# Designing a minibinder against a DUF402 domain-containing protein

The site on this DUF402 domain-containing protein poses a mixed chemical problem. Its strands offer backbone groups that need hydrogen-bond partners, and its hydrophobic side chains lie among arginines and loops. A binder has to cover the greasy surface without stranding polar groups away from water.

Target sequence: MLYLFGFDRIGVAVSDIYFVDPEPIPGQEGAERGVRLEIRRLEQGELKGSIYSARPIAVDRPLWRIDLLESVESAPGSFDRTHHHPTIEGWEPGPRVFDTELSGEPLKWLGARLVDLEGVLDEVGFDRGEVSAADVAGLRDRAPEIVDTVARLLERIHTGELGTPPDAGSATSVRASWL

Starting binder, 71 residues: MRWSIEVDATEDREEKILRIKIKIKPDDPDEELGVDLKEFLKQILRLFGYENPEIIKLVVKGNEVEVEYKI

Structure prediction before any mutation:
Amino acid sequence: MLYLFGFDRIGVAVSDIYFVDPEPIPGQEGAERGVRLEIRRLEQGELKGSIYSARPIAVDRPLWRIDLLESVESAPGSFDRTHHHPTIEGWEPGPRVFDTELSGEPLKWLGARLVDLEGVLDEVGFDRGEVSAADVAGLRDRAPEIVDTVARLLERIHTGELGTPPDAGSATSVRASWL
Amino acid sequence: MRWSIEVDATEDREEKILRIKIKIKPDDPDEELGVDLKEFLKQILRLFGYENPEIIKLVVKGNEVEVEYKI
Repeated sequence: MLYLFGFDRIGVAVSDIYFVDPEPIPGQEGAERGVRLEIRRLEQGELKGSIYSARPIAVDRPLWRIDLLESVESAPGSFDRTHHHPTIEGWEPGPRVFDTELSGEPLKWLGARLVDLEGVLDEVGFDRGEVSAADVAGLRDRAPEIVDTVARLLERIHTGELGTPPDAGSATSVRASWL
Repeated sequence: MRWSIEVDATEDREEKILRIKIKIKPDDPDEELGVDLKEFLKQILRLFGYENPEIIKLVVKGNEVEVEYKI
């Protein structure tokens, strides 16, 4: 499942993931499942030969990422692989950053960041000009809906409906997907 | 918020089909929302690890899109 919430210059992408790191750091071996949330830039395209006022949507580079993950061998709700990426260079996230407050209360931690978009941009070192006042206000207003979407996806993962490959640990699931 | 998009992607590995269902929801029902479907589908296909699979079905019904790829 993929959910996109569109604002002025940014969007929020929320997806279920099943991830296997091909080169894991010791203690981070095996498959991980959960929810990925990204704040991504939106590109506004030009109207191409149409008299209709269409606003084309193009999802561009990530500005911020959080992965609400657990090992598939851990109890549901452990969040023992949960992290965020406070640095992103171009299209590639920097190293995983673990935080005990994040893994302890992931939905609360996420909600606090979504209502503080300017603080998130300062943390990741992006120019505040990357977003508009409408982005900041819009994301703050919709943060509860986004967090509810994350919570509902986590429930579907913990019940086994989502977050599992058909053939359990398929090698095709080792590819990083960026939206 | 100006819009939301829901994407439901499923693989049928026995039939070797990837089915993608997209629902586009503008916040203002009177606003026409254009999606670059070709580019958007390309980004979704990367999520499943595919580059350029063969399209075997494309159906557009209002704000809903259904596409099937041979994989």

Every structure and binding outcome described here is computed rather than measured.

At the start, the binder's first strand pairs with the backbone of target Leu2, Leu4 and Gly6. Binder Trp3 lies against target Leu4, Leu42 and Ile57, and Phe40, on the binder's first helix, also meets target Leu4. Each round edits the working design, meaning the best so far.

## Round 1: Met1→Gln, Glu31→Trp

Met1→Gln with Glu31→Trp lowers predicted affinity. Both sit in binder loops, where Met1 rests on target Phe5, Phe7 and Arg142, and Glu31 forms a salt bridge with target Arg55. The variant cannot be placed reliably, so losing hydrophobic contact and a charge pair is only a plausible explanation.

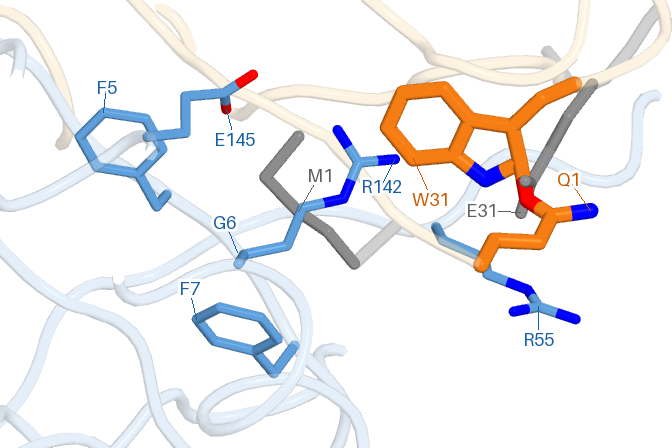
Met1→Gln and Glu31→Trp near target Phe5, Phe7, Arg55 and Arg142, with old side chains gray, new ones orange and target residues blue. Dashes in these pictures mark polar contacts in a single prediction; the discussion ignores those that don't recur across predictions.

## Round 2: Glu6→Gly, Leu33→Phe, Asp36→Phe

Predicted affinity is lower with Glu6→Gly, Leu33→Phe and Asp36→Phe. Binder Glu6 lies against target Tyr3, while the two loop residues only graze the region around target Ile57. No dependable pose emerges. Glycine may loosen the pairing strand, but the phenylalanines could also be responsible.

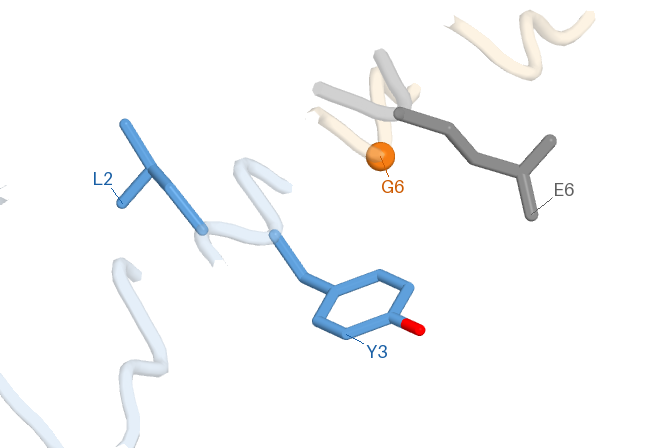
Glu6→Gly beside target Leu2 and Tyr3.

## Round 3: Glu6→Pro, Leu47→Ala

Glu6→Pro and Leu47→Ala also give lower predicted affinity, with an uncertain binding mode. Proline lacks an amide hydrogen and may distort the binder strand beside target Tyr3. Alanine shortens a helix residue that only brushes target Ser177. The starting binder remains the working design.

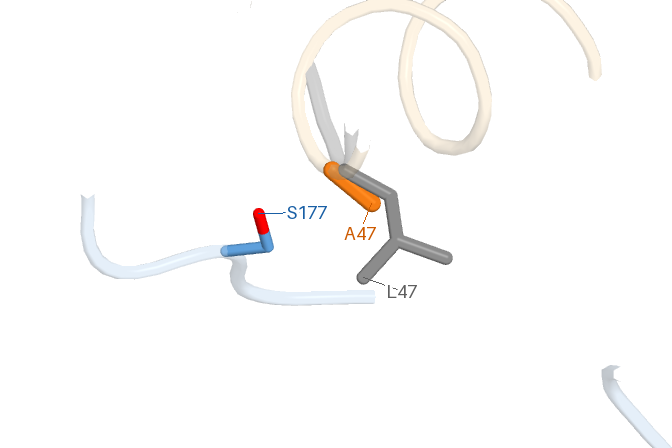
Leu47→Ala near target Ser177.

## Round 4: Arg2→Gln, Ile5→Ala, Leu47→Phe

With Arg2→Gln, Ile5→Ala and Leu47→Phe, predicted affinity is higher, and all three are carried forward. The pose shifts. Where leucine hardly reached the target, Phe47 nestles among target Leu2, Leu4, Ala13, Arg40, Val59 and Trp178, a largely hydrophobic pocket suited to a broad ring.

Binder position 2 trades a backbone hydrogen bond to target Gly6 for contact with target Phe7 and Arg142, which binder Met1 releases. Ala5 keeps the backbone bond to target Leu4, and binder Ala9 and Thr10 now reach target Val174 and Thr172. Filling the pocket is the likeliest benefit, although this round cannot separate the edits.

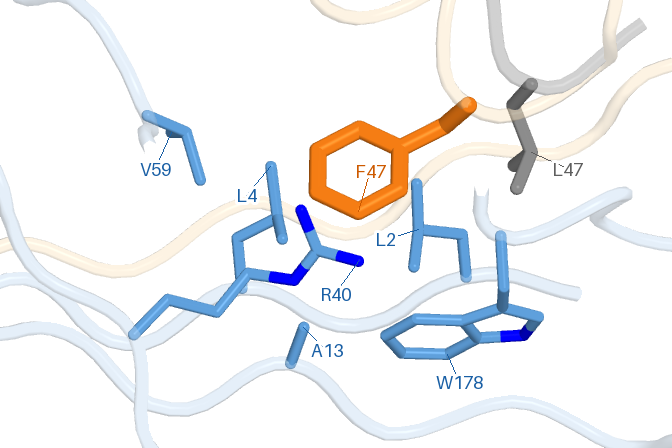
Leu47→Phe with target Leu2, Leu4, Ala13, Arg40, Val59 and Trp178.

## Round 5: Val7→Leu, Asp36→Ser

Val7→Leu plus Asp36→Ser makes predicted affinity far lower. Binder Val7 both touches target Leu2 and bonds to its backbone, whereas Asp36 is peripheral. The variant has no trustworthy pose. One possibility is that β-branched valine supports the strand better than leucine does.

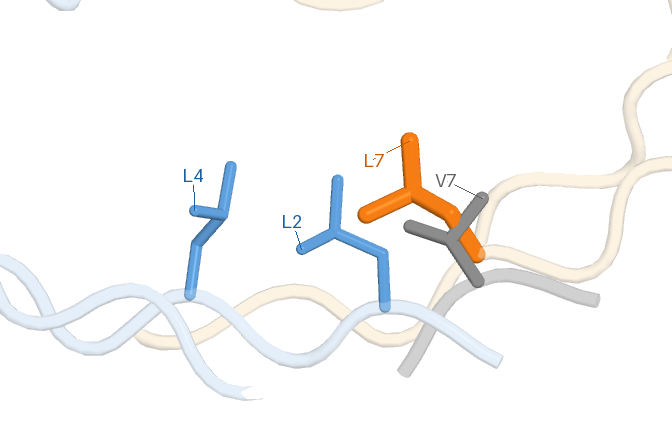
Val7→Leu beside target Leu2 and Leu4.

## Round 6: Val7→Arg, Thr10→Gln

Predicted affinity is much lower after Val7→Arg and Thr10→Gln. The original strand residues contact target Leu2 and Thr172, respectively, and the new contacts are unresolved. A long, charged arginine seems a poor partner for leucine. Both replacements of Val7 fit a preference for a compact side chain, though neither is tested alone.

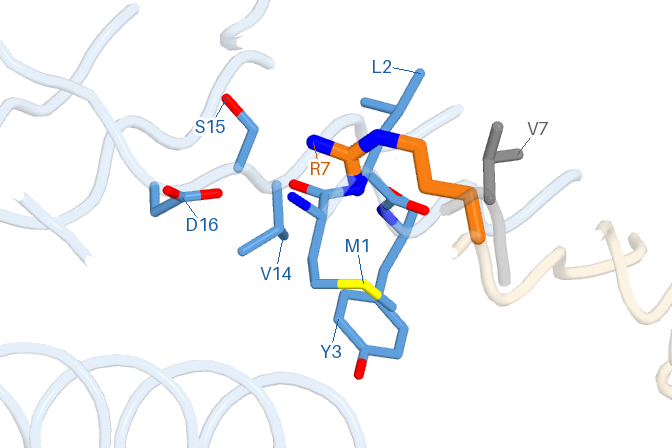
Val7→Arg near target Met1, Leu2, Tyr3 and Asp16.

## Round 7: Asp8→Tyr, Arg46→Met

The pair Asp8→Tyr and Arg46→Met leaves predicted affinity far lower. On the binder strand, Asp8 leans on target Met1; on the helix, Arg46 skims target Trp91, Ser177 and Leu179. Both edits remove a charge, but with no reliable new pose, these modest contacts do not explain so large a loss.

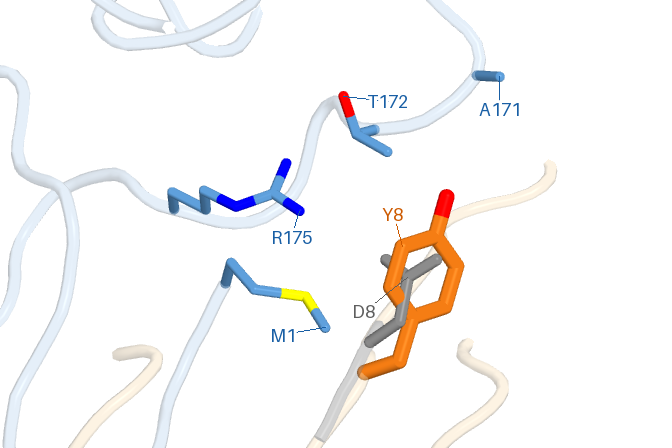
Asp8→Tyr near target Met1, Thr172 and Arg175.

## Round 8: Gly34→Pro, Glu39→Asp

Gly34→Pro and Glu39→Asp raise predicted affinity and join the working design. Both positions stay at the fringe, Pro34 near target Arg55 and Asp39 near target Pro56 and Ile57. Elsewhere, binder Gln43 gains a hydrogen bond to the backbone of target Val59. A stiffer loop or a shorter helix side chain may help the helix settle.

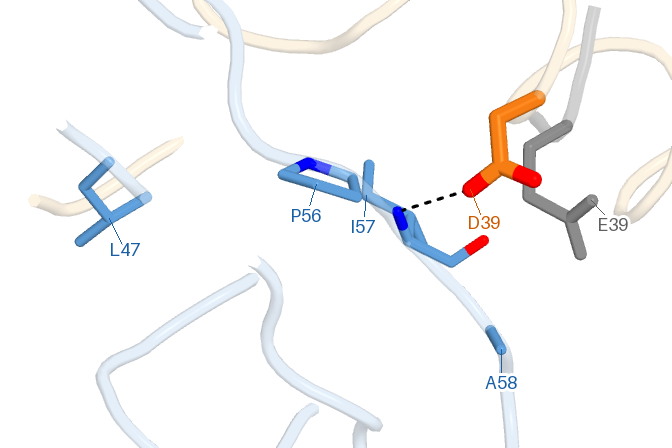
Glu39→Asp near target Pro56, Ile57 and Ala58.

## Round 9: Ile22→Met

Ile22→Met alone gives higher predicted affinity and is kept. This position on the binder's second strand makes no persistent target contact before or after, so contacts do not explain the gain. Flexible methionine might adjust the binder's own packing.

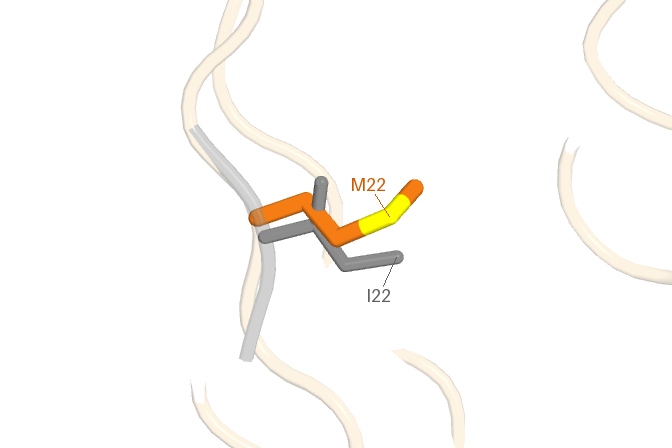
Ile22→Met, with no target residue close enough to draw.

## Round 10: Glu6→Asp, Leu33→Tyr, Phe47→Met

Together, Glu6→Asp, Leu33→Tyr and Phe47→Met lower predicted affinity. The shorter Asp6 still touches target Tyr3 but loses the hydrogen bond to it and the contact with target Met1. Tyr33 stays marginal, near target Ala54. Met47 gains a backbone bond to target Leu179, yet of the target's pocket it retains only Leu2 and Trp178.

Hydrogen bonds from binder Ser4 to target Arg142 and from binder Gln43 to target Val59 also disappear. Poorer pocket filling and fewer polar links may both contribute.

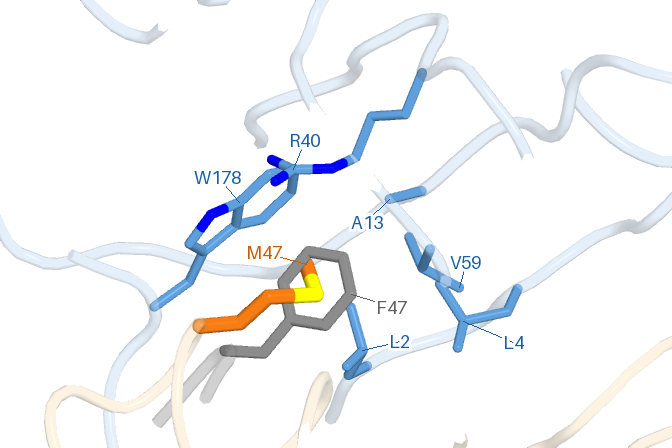
Phe47→Met with target Leu2, Leu4, Val59 and Trp178.

## Round 11: Ala9→Lys, Phe48→Leu

Far lower predicted affinity follows Ala9→Lys and Phe48→Leu. In the working design, Ala9 pairs with the backbone of target Ala176, and helix residue Phe48 covers target Leu2, Ala176 and Ser177. The variant's placement is uncertain. Lysine may crowd the strand, or leucine may cover too little of this patch.

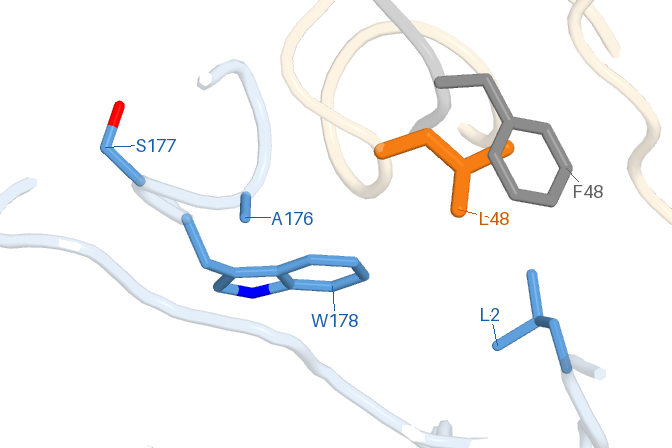
Phe48→Leu beside target Leu2, Ala176, Ser177 and Trp178.

## Round 12: Val35→Leu, Phe47→Gln

Val35→Leu with Phe47→Gln sharply lowers predicted affinity. Leu35, in a binder loop, makes firmer contact with target Ile57. Gln47 hydrogen-bonds to target Arg40 and the backbones of Val59 and Leu179 and still touches Trp178, but the packing against target Leu2, Leu4 and Ala13 is gone. New hydrogen bonds need not replace hydrophobic burial: a polar amide must first shed its water, and here the exchange probably does not pay.

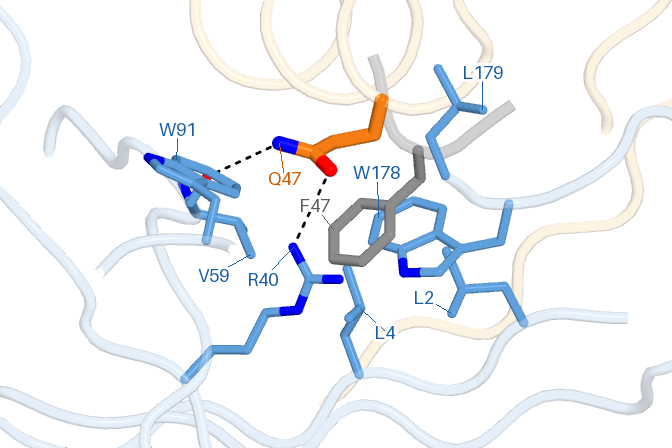
Phe47→Gln with target Leu2, Arg40, Val59, Trp178 and Leu179.

## Round 13: Glu6→Asp, Val35→Ala

Predicted affinity is far lower with Glu6→Asp and Val35→Ala, and no convincing pose remains. Aspartate may again fall short of the hydrogen bond to target Tyr3, while alanine trims a light contact around target Ala54, Arg55 and Ile57. Asp6 appears in two losses, always with other edits.

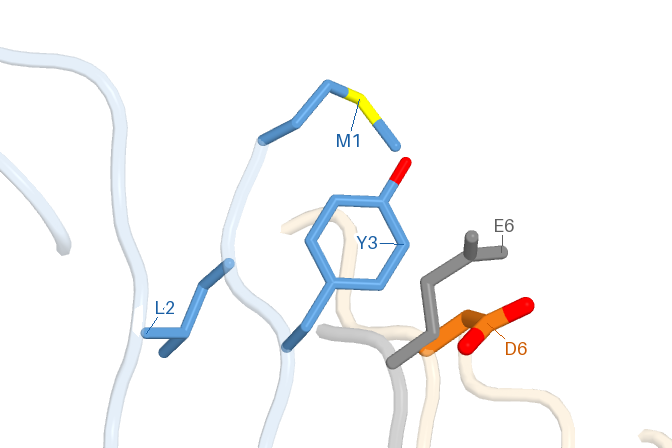
Glu6→Asp beside target Met1, Leu2 and Tyr3.

## Round 14: Phe48→Val

On its own, Phe48→Val makes predicted affinity much lower. Valine keeps target Ala176 and picks up Trp178 but loses Leu2 and Ser177. Binder Val7 and Ala9 also meet target Trp178, while binder Asp36 loses a backbone bond to target Arg55. This single edit isolates position 48: the ring probably matters because it spans the target's first strand and its tail, a reach that valine lacks.

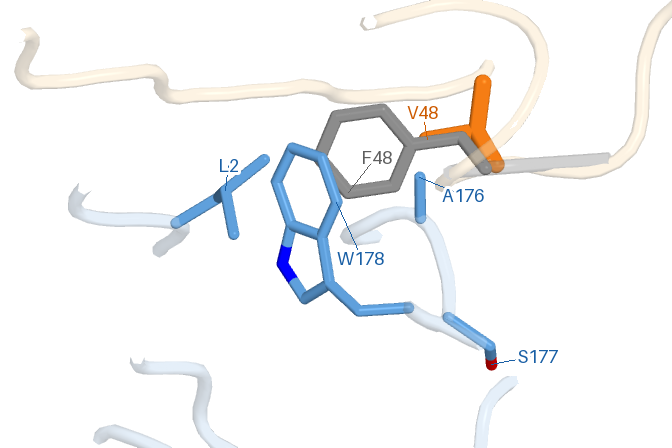
Phe48→Val beside target Leu2, Ala176, Ser177 and Trp178.

## Round 15: Ser4→Thr, Pro34→Tyr

Ser4→Thr and Pro34→Tyr bring higher predicted affinity, and both are kept. Thr4 preserves serine's contact with target Phe5 and hydrogen bond to Arg142, adding a β-branch that suits a strand. Tyr34 lies against target Ser53 and Ala54, where proline only grazed Arg55.

Binder Ala5 gains packing with target Leu4, and binder Asp27 a salt bridge with target Arg142, although binder Trp3, Asp36 and Gln43 each lose a hydrogen bond. A steadier strand, wider loop coverage or both could explain the gain.

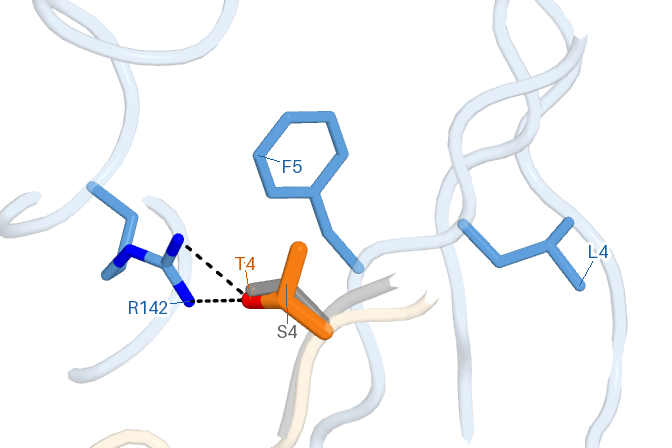
Ser4→Thr beside target Leu4, Phe5 and Arg142.

## The resulting design

The best design carries Arg2→Gln, Ser4→Thr, Ile5→Ala, Ile22→Met, Gly34→Tyr, Glu39→Asp and Leu47→Phe. Its predicted affinity is far higher than the starting binder's, and its interface is modelled with confidence.

Its sequence: MQWTAEVDATEDREEKILRIKMKIKPDDPDEELYVDLKDFLKQILRFFGYENPEIIKLVVKGNEVEVEYKI

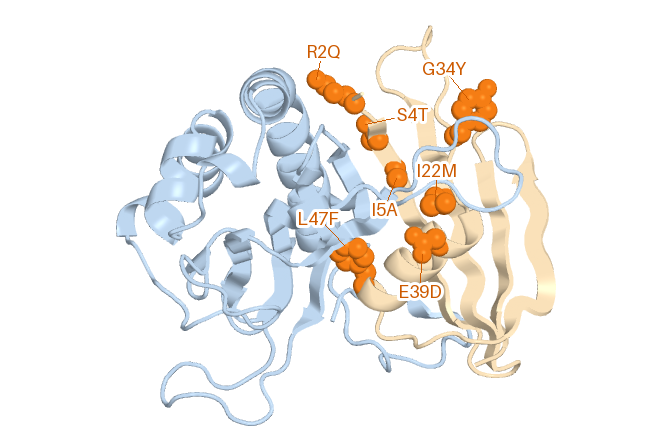
The whole complex, with the target pale blue, the binder pale orange and side chains that differ from the start as orange spheres.

## What this target wants

The predictions favor a binder strand whose positions 3, 5 and 7 pair with target Gly6, Leu4 and Leu2, and whose positions 9 and 11 pair with target Ala176 and Val174. Along it, the best design offers a large hydrophobe at 3, a hydroxyl at 4 for target Arg142, glutamate at 6 beside target Tyr3 and compact valine at 7.

On the binder helix, they favor two aromatic rings: Phe47 in the pocket around target Leu4, Val59 and Trp178, and Phe48 across target Leu2, Ala176 and Ser177.

They disfavor smaller or polar replacements for those rings, as well as variants with glycine, proline or aspartate at binder position 6 or larger residues at 7 to 9. The evidence is most direct for Phe48, since the other warnings come from combined edits.